Designing a minibinder for an Smr domain

The binder covers a patch of helix and loop on an Smr domain-containing protein from Oscillospiraceae, a surface where aromatic and aliphatic side chains lie among polar and charged ones.

Target sequence: MEVYTVNLEEGMPYVDEALEHLEKSLRRAKSGGCKVVKFIHGYGSSGKGGKIRRAVRLELERKWERGELALVVPGERFSLFDPDTQQMMRRHFFVTRDSDMGRNNLGVTLVMLK

Starting binder: MTDEERRREIADLAARLEREMREQGGPNSEARFLLQMIREKGDEIPASLYRIIIAALRRLLREMAQ

Predicted starting complex, target first:
């Protein structure tokens, strides 16, 4: 088992297209039995990726608030010292193999499905 | 330091931390998490995390000495 990685900025999409891709990917992950998804939304330093990052993080936060996601961990908090990451690791230890573990990657956000 | 040497260091530091927790009796959720992870999943811990785990164990031991 491994983290299901989804690149939401590939192809320079509009924000609405990135959000639709996010929704389809969550449905695919749920139907496929994947428990952890890593969304690549970009860092935003170039200026154009920042809109996707903001929109994606806001939408994921809203889904978590509505109870649709068990956990949301921004890449900059994805580390052994973060309580949410520790909870994710207790349920799905394979996340420790992800290349972004402990790397302070502002361009990704990880979610755990219920 | 080789990965094998780091694995031995993790085991040594974990044993020391476990002794300190028993003797002091204080709760430490981070220490408990790390020790449980090492005990239950030690063979599955990727080598890329060994240095981070060693640093965390050493920090916890220093904090308990205060």
């Amino acid at each position: 088992m491994e983290v299901y990685t989804v690149n939401l900025e590939e192809g320079m999409p509009y924000v609405d297209e990135a959000l639709e891709h996010l929704e389809k990917s969550l449905r695919r992950a749920k139907s496929g039995g994947c428990k952890v998804v890593k969304f690549i939304h970009g860092y935003g330093s170039s200026g154009k990726g920042g809109k996707i990052r903001r929109a994606v993080r806001l939408e994921l936060e809203r889904k978590w608030e509505r109870g649709e996601l068990a956990l949301v961990v921004p890449g900059e908090r994805f580390s052994l010292f973060d309580p949410d990451t520790q909870q994710m690791m207790r349920r799905h230890f394979f996340v420790t193999r992800d290349s972004d573990m402990g790397r302070n990657n502002l361009g990704v956000t990880l979610v755990m499905l219920k | 330091m080789t990965d094998e040497e780091r694995r031995r260091e993790i085991a040594d530091l974990a044993a020391r931390l476990e002794r300190e927790m028993r003797e002091q009796g204080g709760p430490n959720s981070e220490a408990r998490f790390l020790l449980q992870m090492i005990r239950e999943k030690g063979d599955e811990i990727p080598a890329s995390l060994y240095r981070i785990i060693i640093a965390a164990l050493r920090r916890l031991l220093r904090e308990m000495a205060q």

The binder has 66 residues; in what follows, numbers up to 66 refer to it and higher numbers to the target. The binder's second helix, third helix and the loop between them form the interface. Nothing here is measured: the structures are predicted, and every outcome is inferred from them. Each round mutates the current lead, the best design so far.

What comes of methionine in place of Phe33 and glutamine in place of Glu44?

Prediction: The variant scores far below the starting design. Phe33, on the second helix, lies against the target's Gln86, Met89 and Arg90, while Glu44, in the loop, meets Phe93. The variant cannot be placed reliably, so its contacts are unknown.

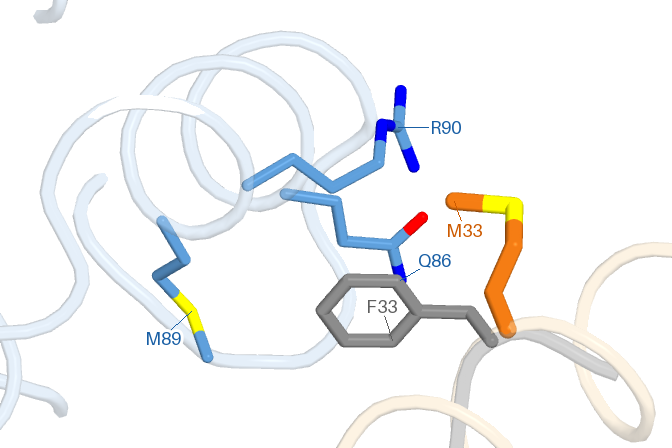
Methionine (orange) in place of Phe33 (gray), overlaid on the earlier pose, with target Gln86, Met89 and Arg90 in blue. The close-ups each come from a single predicted structure, whose polar contacts are dashed; only those that persist from model to model count as bonds in the text.

How does the binder fare with asparagine in place of both Glu30 and Ala56?

Prediction: These mutations are expected to stabilize the complex, and the variant becomes the current lead. Both positions, on the second and third helices respectively, touch the target's Phe81 before and after, while Phe33 loses Arg90. Neutral amides may suit the ring's surroundings, though neither mutation can be credited alone.

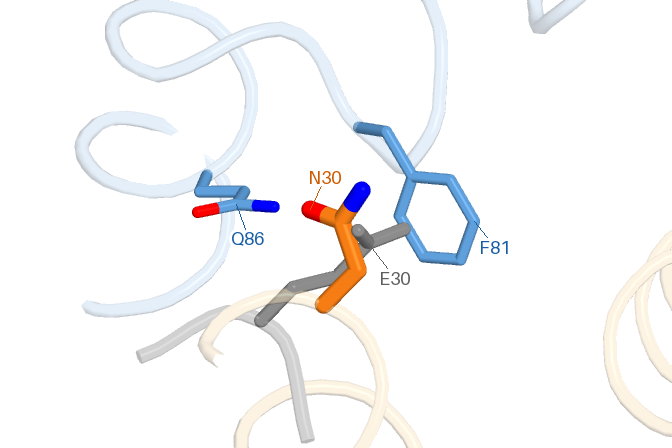
Asparagine in place of Glu30, with target Phe81 and Gln86.

What about glutamine in place of Asn30 and methionine in place of Ile52?

Prediction: This pair scores above the current lead and is carried forward, along with Asn56. Position 30 stays on Phe81, and position 52, which by now rests on the target's Leu80, stays there. Phe33 gains contact with Phe81. The longer, flexible side chains may let the helices settle around this hydrophobic target loop.

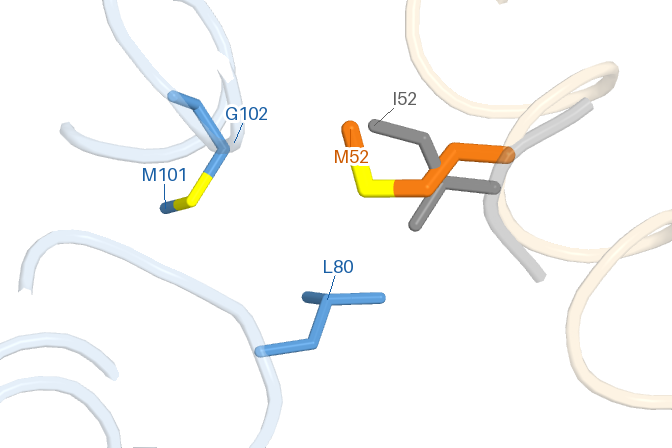
Methionine in place of Ile52, with target Leu80, Met101 and Gly102.

What happens with phenylalanine in place of Glu44 and glutamine in place of Pro46?

Prediction: The complex is modelled as strongly destabilized. Position 44 still meets Phe93, and Met52 gains Met101, but position 46 keeps only Arg97 where proline also touches Thr96. Losing proline's rigidity may loosen the binder's loop.

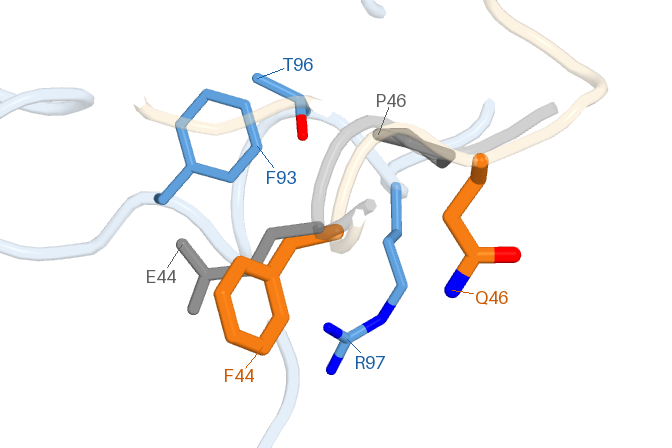
Glutamine in place of Pro46 and phenylalanine in place of Glu44, with target Phe93, Thr96 and Arg97.

Where does arginine in place of Gln30, with aspartate in place of Pro46, leave the design?

Prediction: It lands far below the current lead. Arg30 keeps Phe81, but position 46 again loses Thr96. Leu49 replaces Ile45 against Phe93 and Met52 reaches Met101, suggesting a shifted loop.

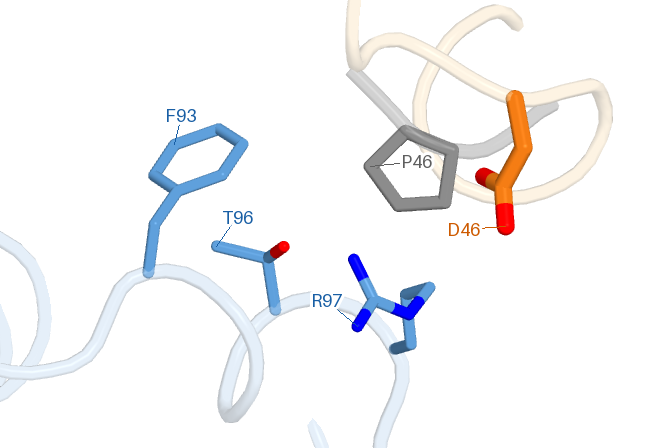
Aspartate in place of Pro46, with target Phe93, Thr96 and Arg97.

And if aspartate in place of Pro46 comes with phenylalanine in place of Leu34?

Prediction: A large destabilization is expected. In the current lead, Leu34 touches Phe81 and Pro46 lies against Thr96 and Arg97. No dependable arrangement emerges for the variant, perhaps because both ends of the interface change together.

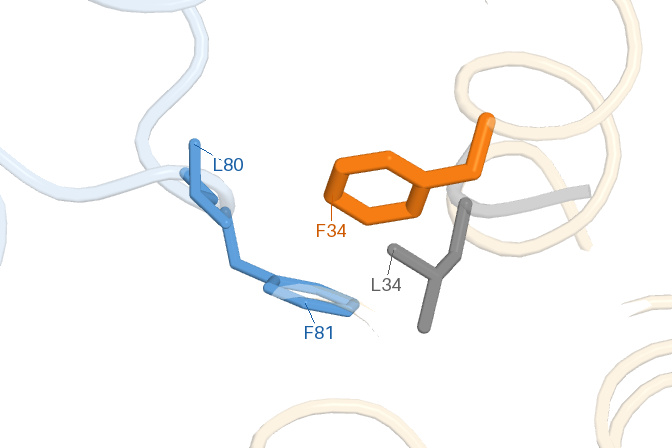
Phenylalanine in place of Leu34, with target Leu80 and Phe81.

What follows from isoleucine in place of Lys41 and methionine in place of Glu44?

Prediction: The design scores far below the current lead, and its position on the target is uncertain. Both original residues lean on Phe93. Lysine and glutamate can offer a ring their carbon stems while their charged tips stay in water, which may suit this spot.

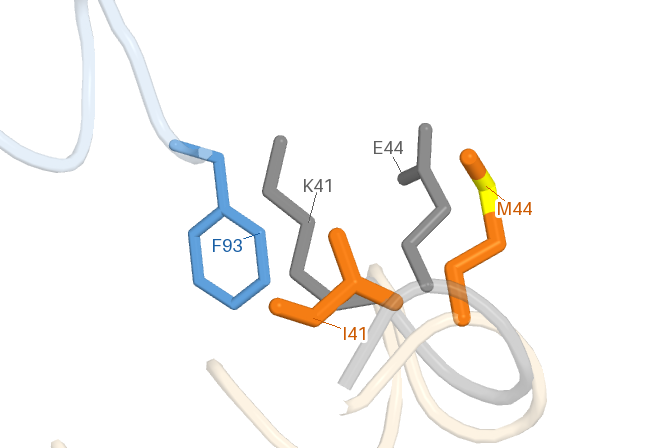
Isoleucine in place of Lys41 and methionine in place of Glu44, overlaid on the earlier pose beside target Phe93.

How about phenylalanine in place of Leu34 and aspartate in place of Asn56?

Prediction: The pair is predicted to destabilize the complex greatly. Phe34 reaches Leu80 as well as Phe81, and Leu60 gains Phe81, but Asp56 only grazes these target residues. Phe33 loses Phe81 and Ile45 loses Phe93. Extra bulk, or a charge beside the ring, may disturb the packing.

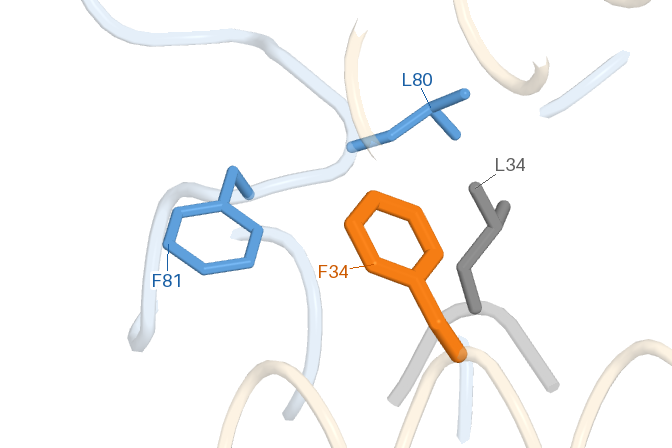
Phenylalanine in place of Leu34, beside target Leu80 and Phe81.

What do phenylalanine in place of Met37 and tyrosine in place of Arg59 do?

Prediction: They put the design far below the current lead. Met37 rests on Phe93, whereas Arg59 hardly reaches Phe81. A rigid ring may not fit where methionine does, but there is no trustworthy model of the variant complex to show it.

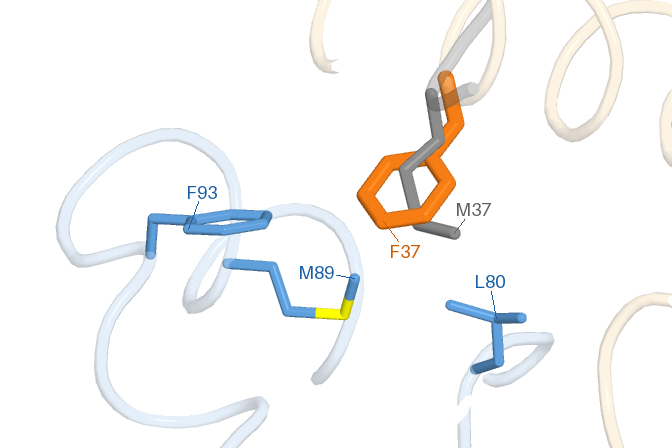
Phenylalanine in place of Met37, with target Leu80, Met89 and Phe93.

What is the effect of lysine in place of Leu34 and glutamate in place of Lys41?

Prediction: The computed complex is severely destabilized, with no clear placement of the binder. The original residues touch Phe81 and Phe93 respectively. Burying a charge where leucine meets the ring is one plausible cost.

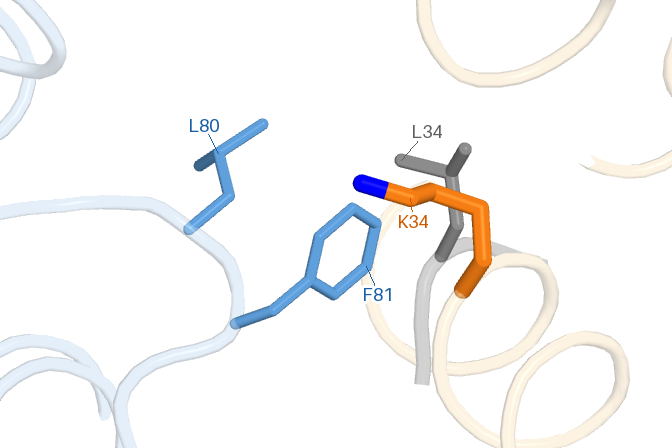
Lysine in place of Leu34, overlaid on the earlier pose near target Leu80 and Phe81.

How does a round with leucine in place of Lys41 and methionine in place of Ile45 turn out?

Prediction: It scores far below the current lead. Both original side chains contact Phe93, and their replacements cannot be located with confidence. Hydrophobicity alone seems insufficient around this ring.

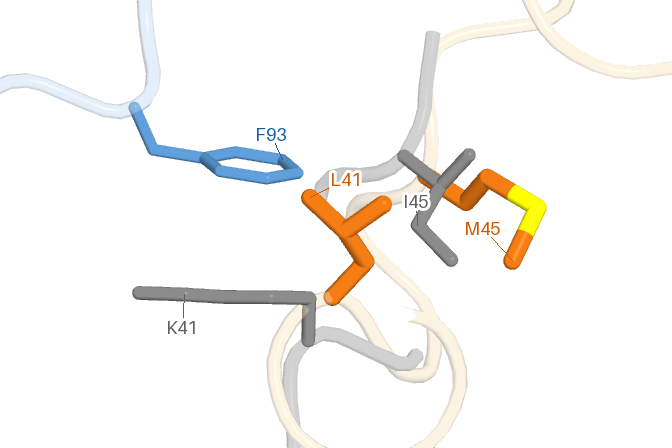
Leucine in place of Lys41 and methionine in place of Ile45, overlaid on the earlier pose beside target Phe93.

What if the third helix carries valine in place of Leu49 and glutamine in place of Met52?

Prediction: Strong destabilization is expected. The shorter valine only brushes Thr96, which leucine sits against. Gln52 stays on Leu80 and hydrogen bonds to its backbone, Gln30 bonds to the backbone of Phe81, and Phe33 trades Phe81 for Arg90. The new bonds apparently do not repay the lost nonpolar packing.

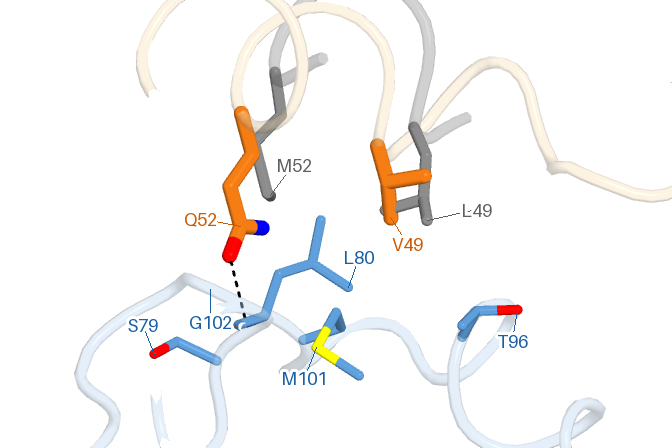
Glutamine in place of Met52 and valine in place of Leu49, with target Leu80, Thr96 and Met101.

Where do tyrosine in place of Lys41 and arginine in place of Glu44 take the design?

Prediction: It scores below the current lead. Tyr41 keeps Phe93, but Arg44 scarcely reaches it and Ile45 loses it. Phe33 and Met37 gain Leu80, which may not offset the thinner cover on Phe93.

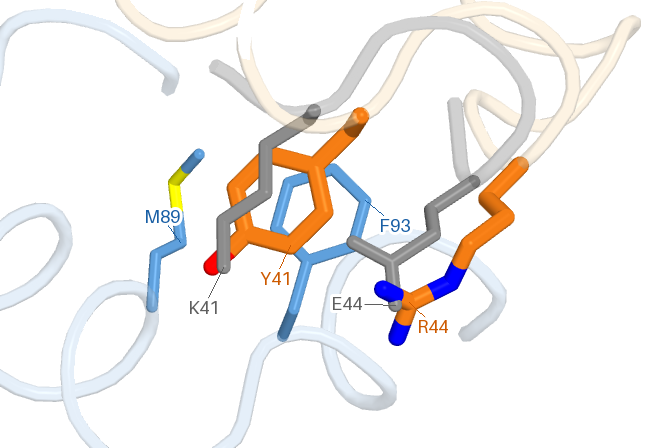
Tyrosine in place of Lys41 and arginine in place of Glu44, with target Met89 and Phe93.

What results from proline in place of Gln30 and glutamate in place of Phe33?

Prediction: The variant falls far below the current lead. Pro30 keeps Phe81 and adds a backbone hydrogen bond to Gln86. Glu33 keeps Gln86 and forms a salt bridge with Arg90, but gives up Phe81 and Met89. Despite new packing elsewhere, losing the aromatic ring or placing proline in a helix may cost more.

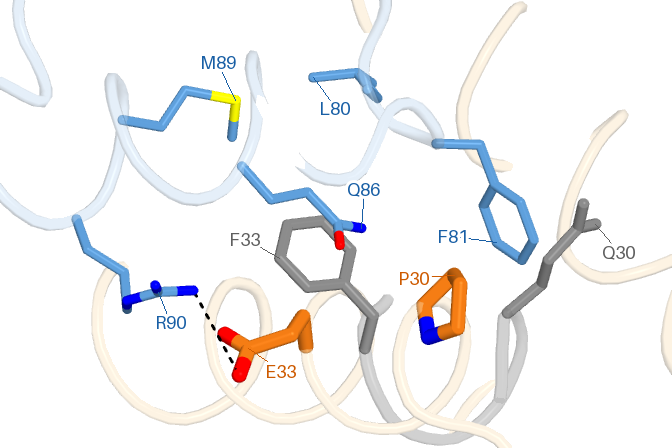
Glutamate in place of Phe33 and proline in place of Gln30, with target Phe81, Gln86, Met89 and Arg90.

How do arginine in place of Gln30 and isoleucine in place of Glu44 perform?

Prediction: They are predicted to destabilize the complex sharply. The positions still touch Phe81 and Phe93 respectively, so the contacts leave this result unexplained.

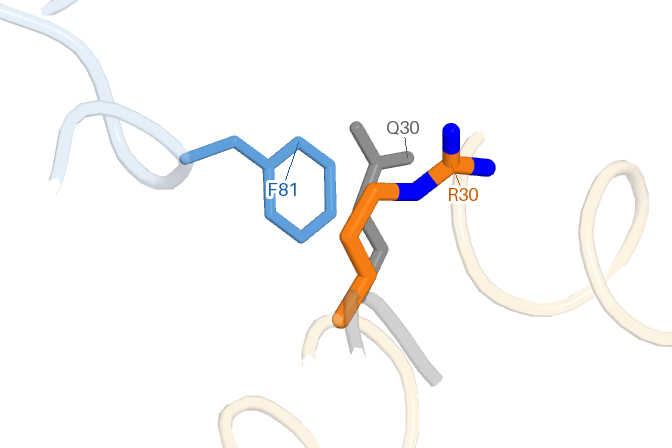
Arginine in place of Gln30, with target Phe81.

What about glutamate in place of Gln30 and arginine in place of Met52?

Prediction: This round scores below the current lead. Glu30 stays on Phe81. Arg52 leaves Leu80 to hydrogen bond with the backbone of Met101 and Gly102, close to the target's Arg103. Charge repulsion and lost packing may outweigh those bonds.

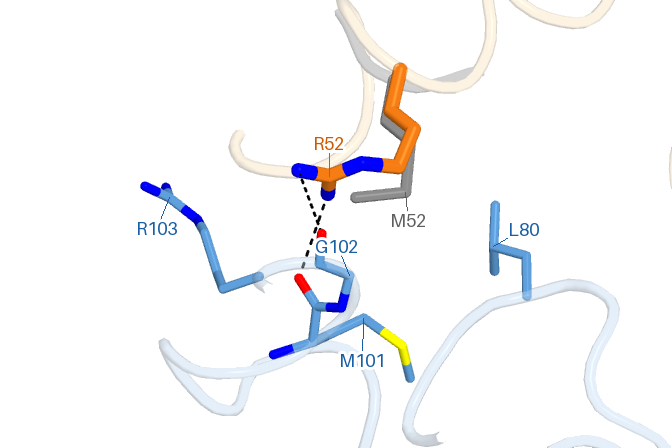
Arginine in place of Met52, with target Leu80, Met101, Gly102 and Arg103.

How does the complex respond to isoleucine in place of both Gln30 and Met37?

Prediction: The variant scores far below the current lead. Ile30 keeps Phe81, Ile37 keeps Phe93 and Ile53 gains Leu80, but Phe33 moves from Phe81 to Arg90 and Ile45 loses Phe93. Isoleucine branches close to the backbone, which may alter how the second helix sits.

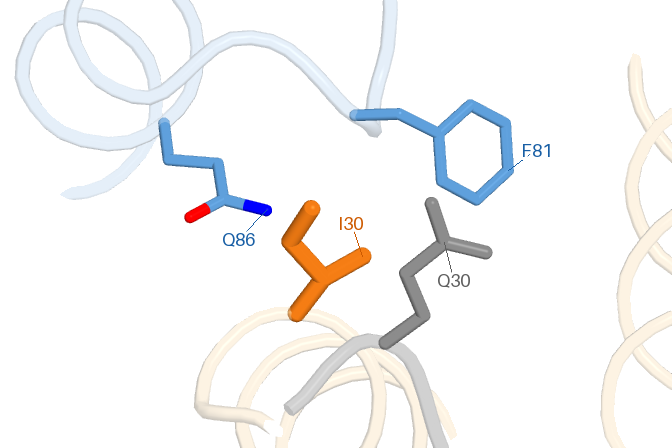
Isoleucine in place of Gln30, with target Phe81 and Gln86.

What happens with tyrosine in place of Gln30 and glycine in place of Asn56?

Prediction: The mutations are expected to destabilize the complex. Tyr30 holds on to Phe81, but Gly56 makes little contact, Phe33 and Leu34 come off that ring, and Glu44 leaves Phe93. Glycine may weaken the helix, or tyrosine may displace its neighbours.

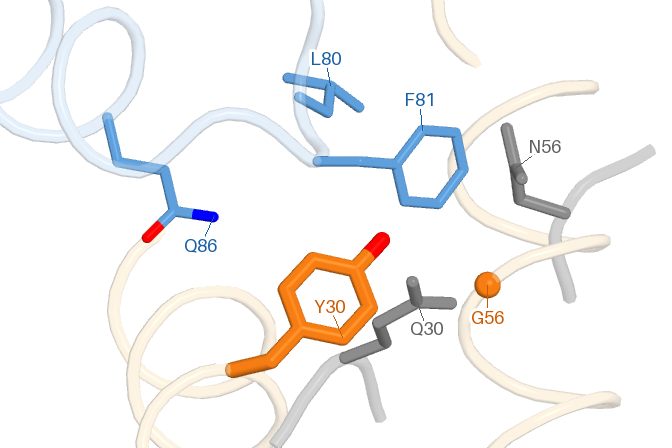
Tyrosine in place of Gln30 and glycine in place of Asn56, with target Leu80, Phe81 and Gln86.

The best design overall comes from the third round, with glutamine in place of Glu30, methionine in place of Ile52 and asparagine in place of Ala56. It scores far above the starting binder, and its interface is predicted with confidence.

Final binder: MTDEERRREIADLAARLEREMREQGGPNSQARFLLQMIREKGDEIPASLYRMIIANLRRLLREMAQ

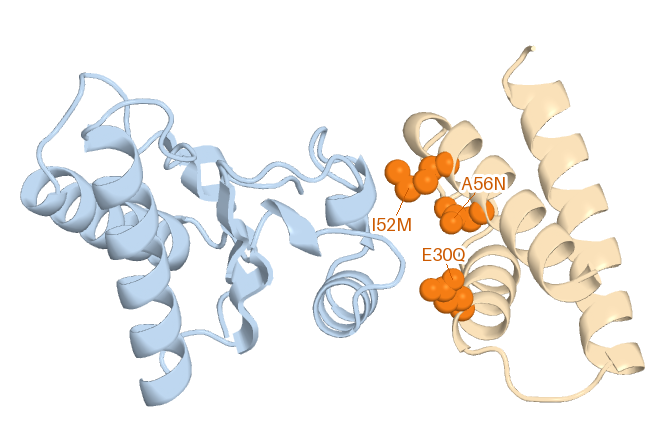
The whole final complex, with the target pale blue, the binder pale orange and the side chains that differ from the start as orange spheres.

The predictions favor a binder that covers both of the target's rings, Phe81 and Phe93. Around Phe81 they favor neutral amides at binder positions 30 and 56, leucine at 34, and an aromatic ring at 33 that also reaches Gln86 and Met89, with a flexible, nonpolar methionine at 52 against Leu80. Around Phe93 they favor nonpolar Met37 and Ile45 alongside charged Lys41 and Glu44, while Pro46 and Leu49 cover Thr96.

Because the mutations come in pairs, the preference at any single position is tentative. With that caution, the predictions argue against replacing Pro46, putting charges at 33, 34, 52 or 56, adding rings at 34 or 37, making 41 or 44 hydrophobic, and trading nonpolar packing for a hydrogen bond or salt bridge.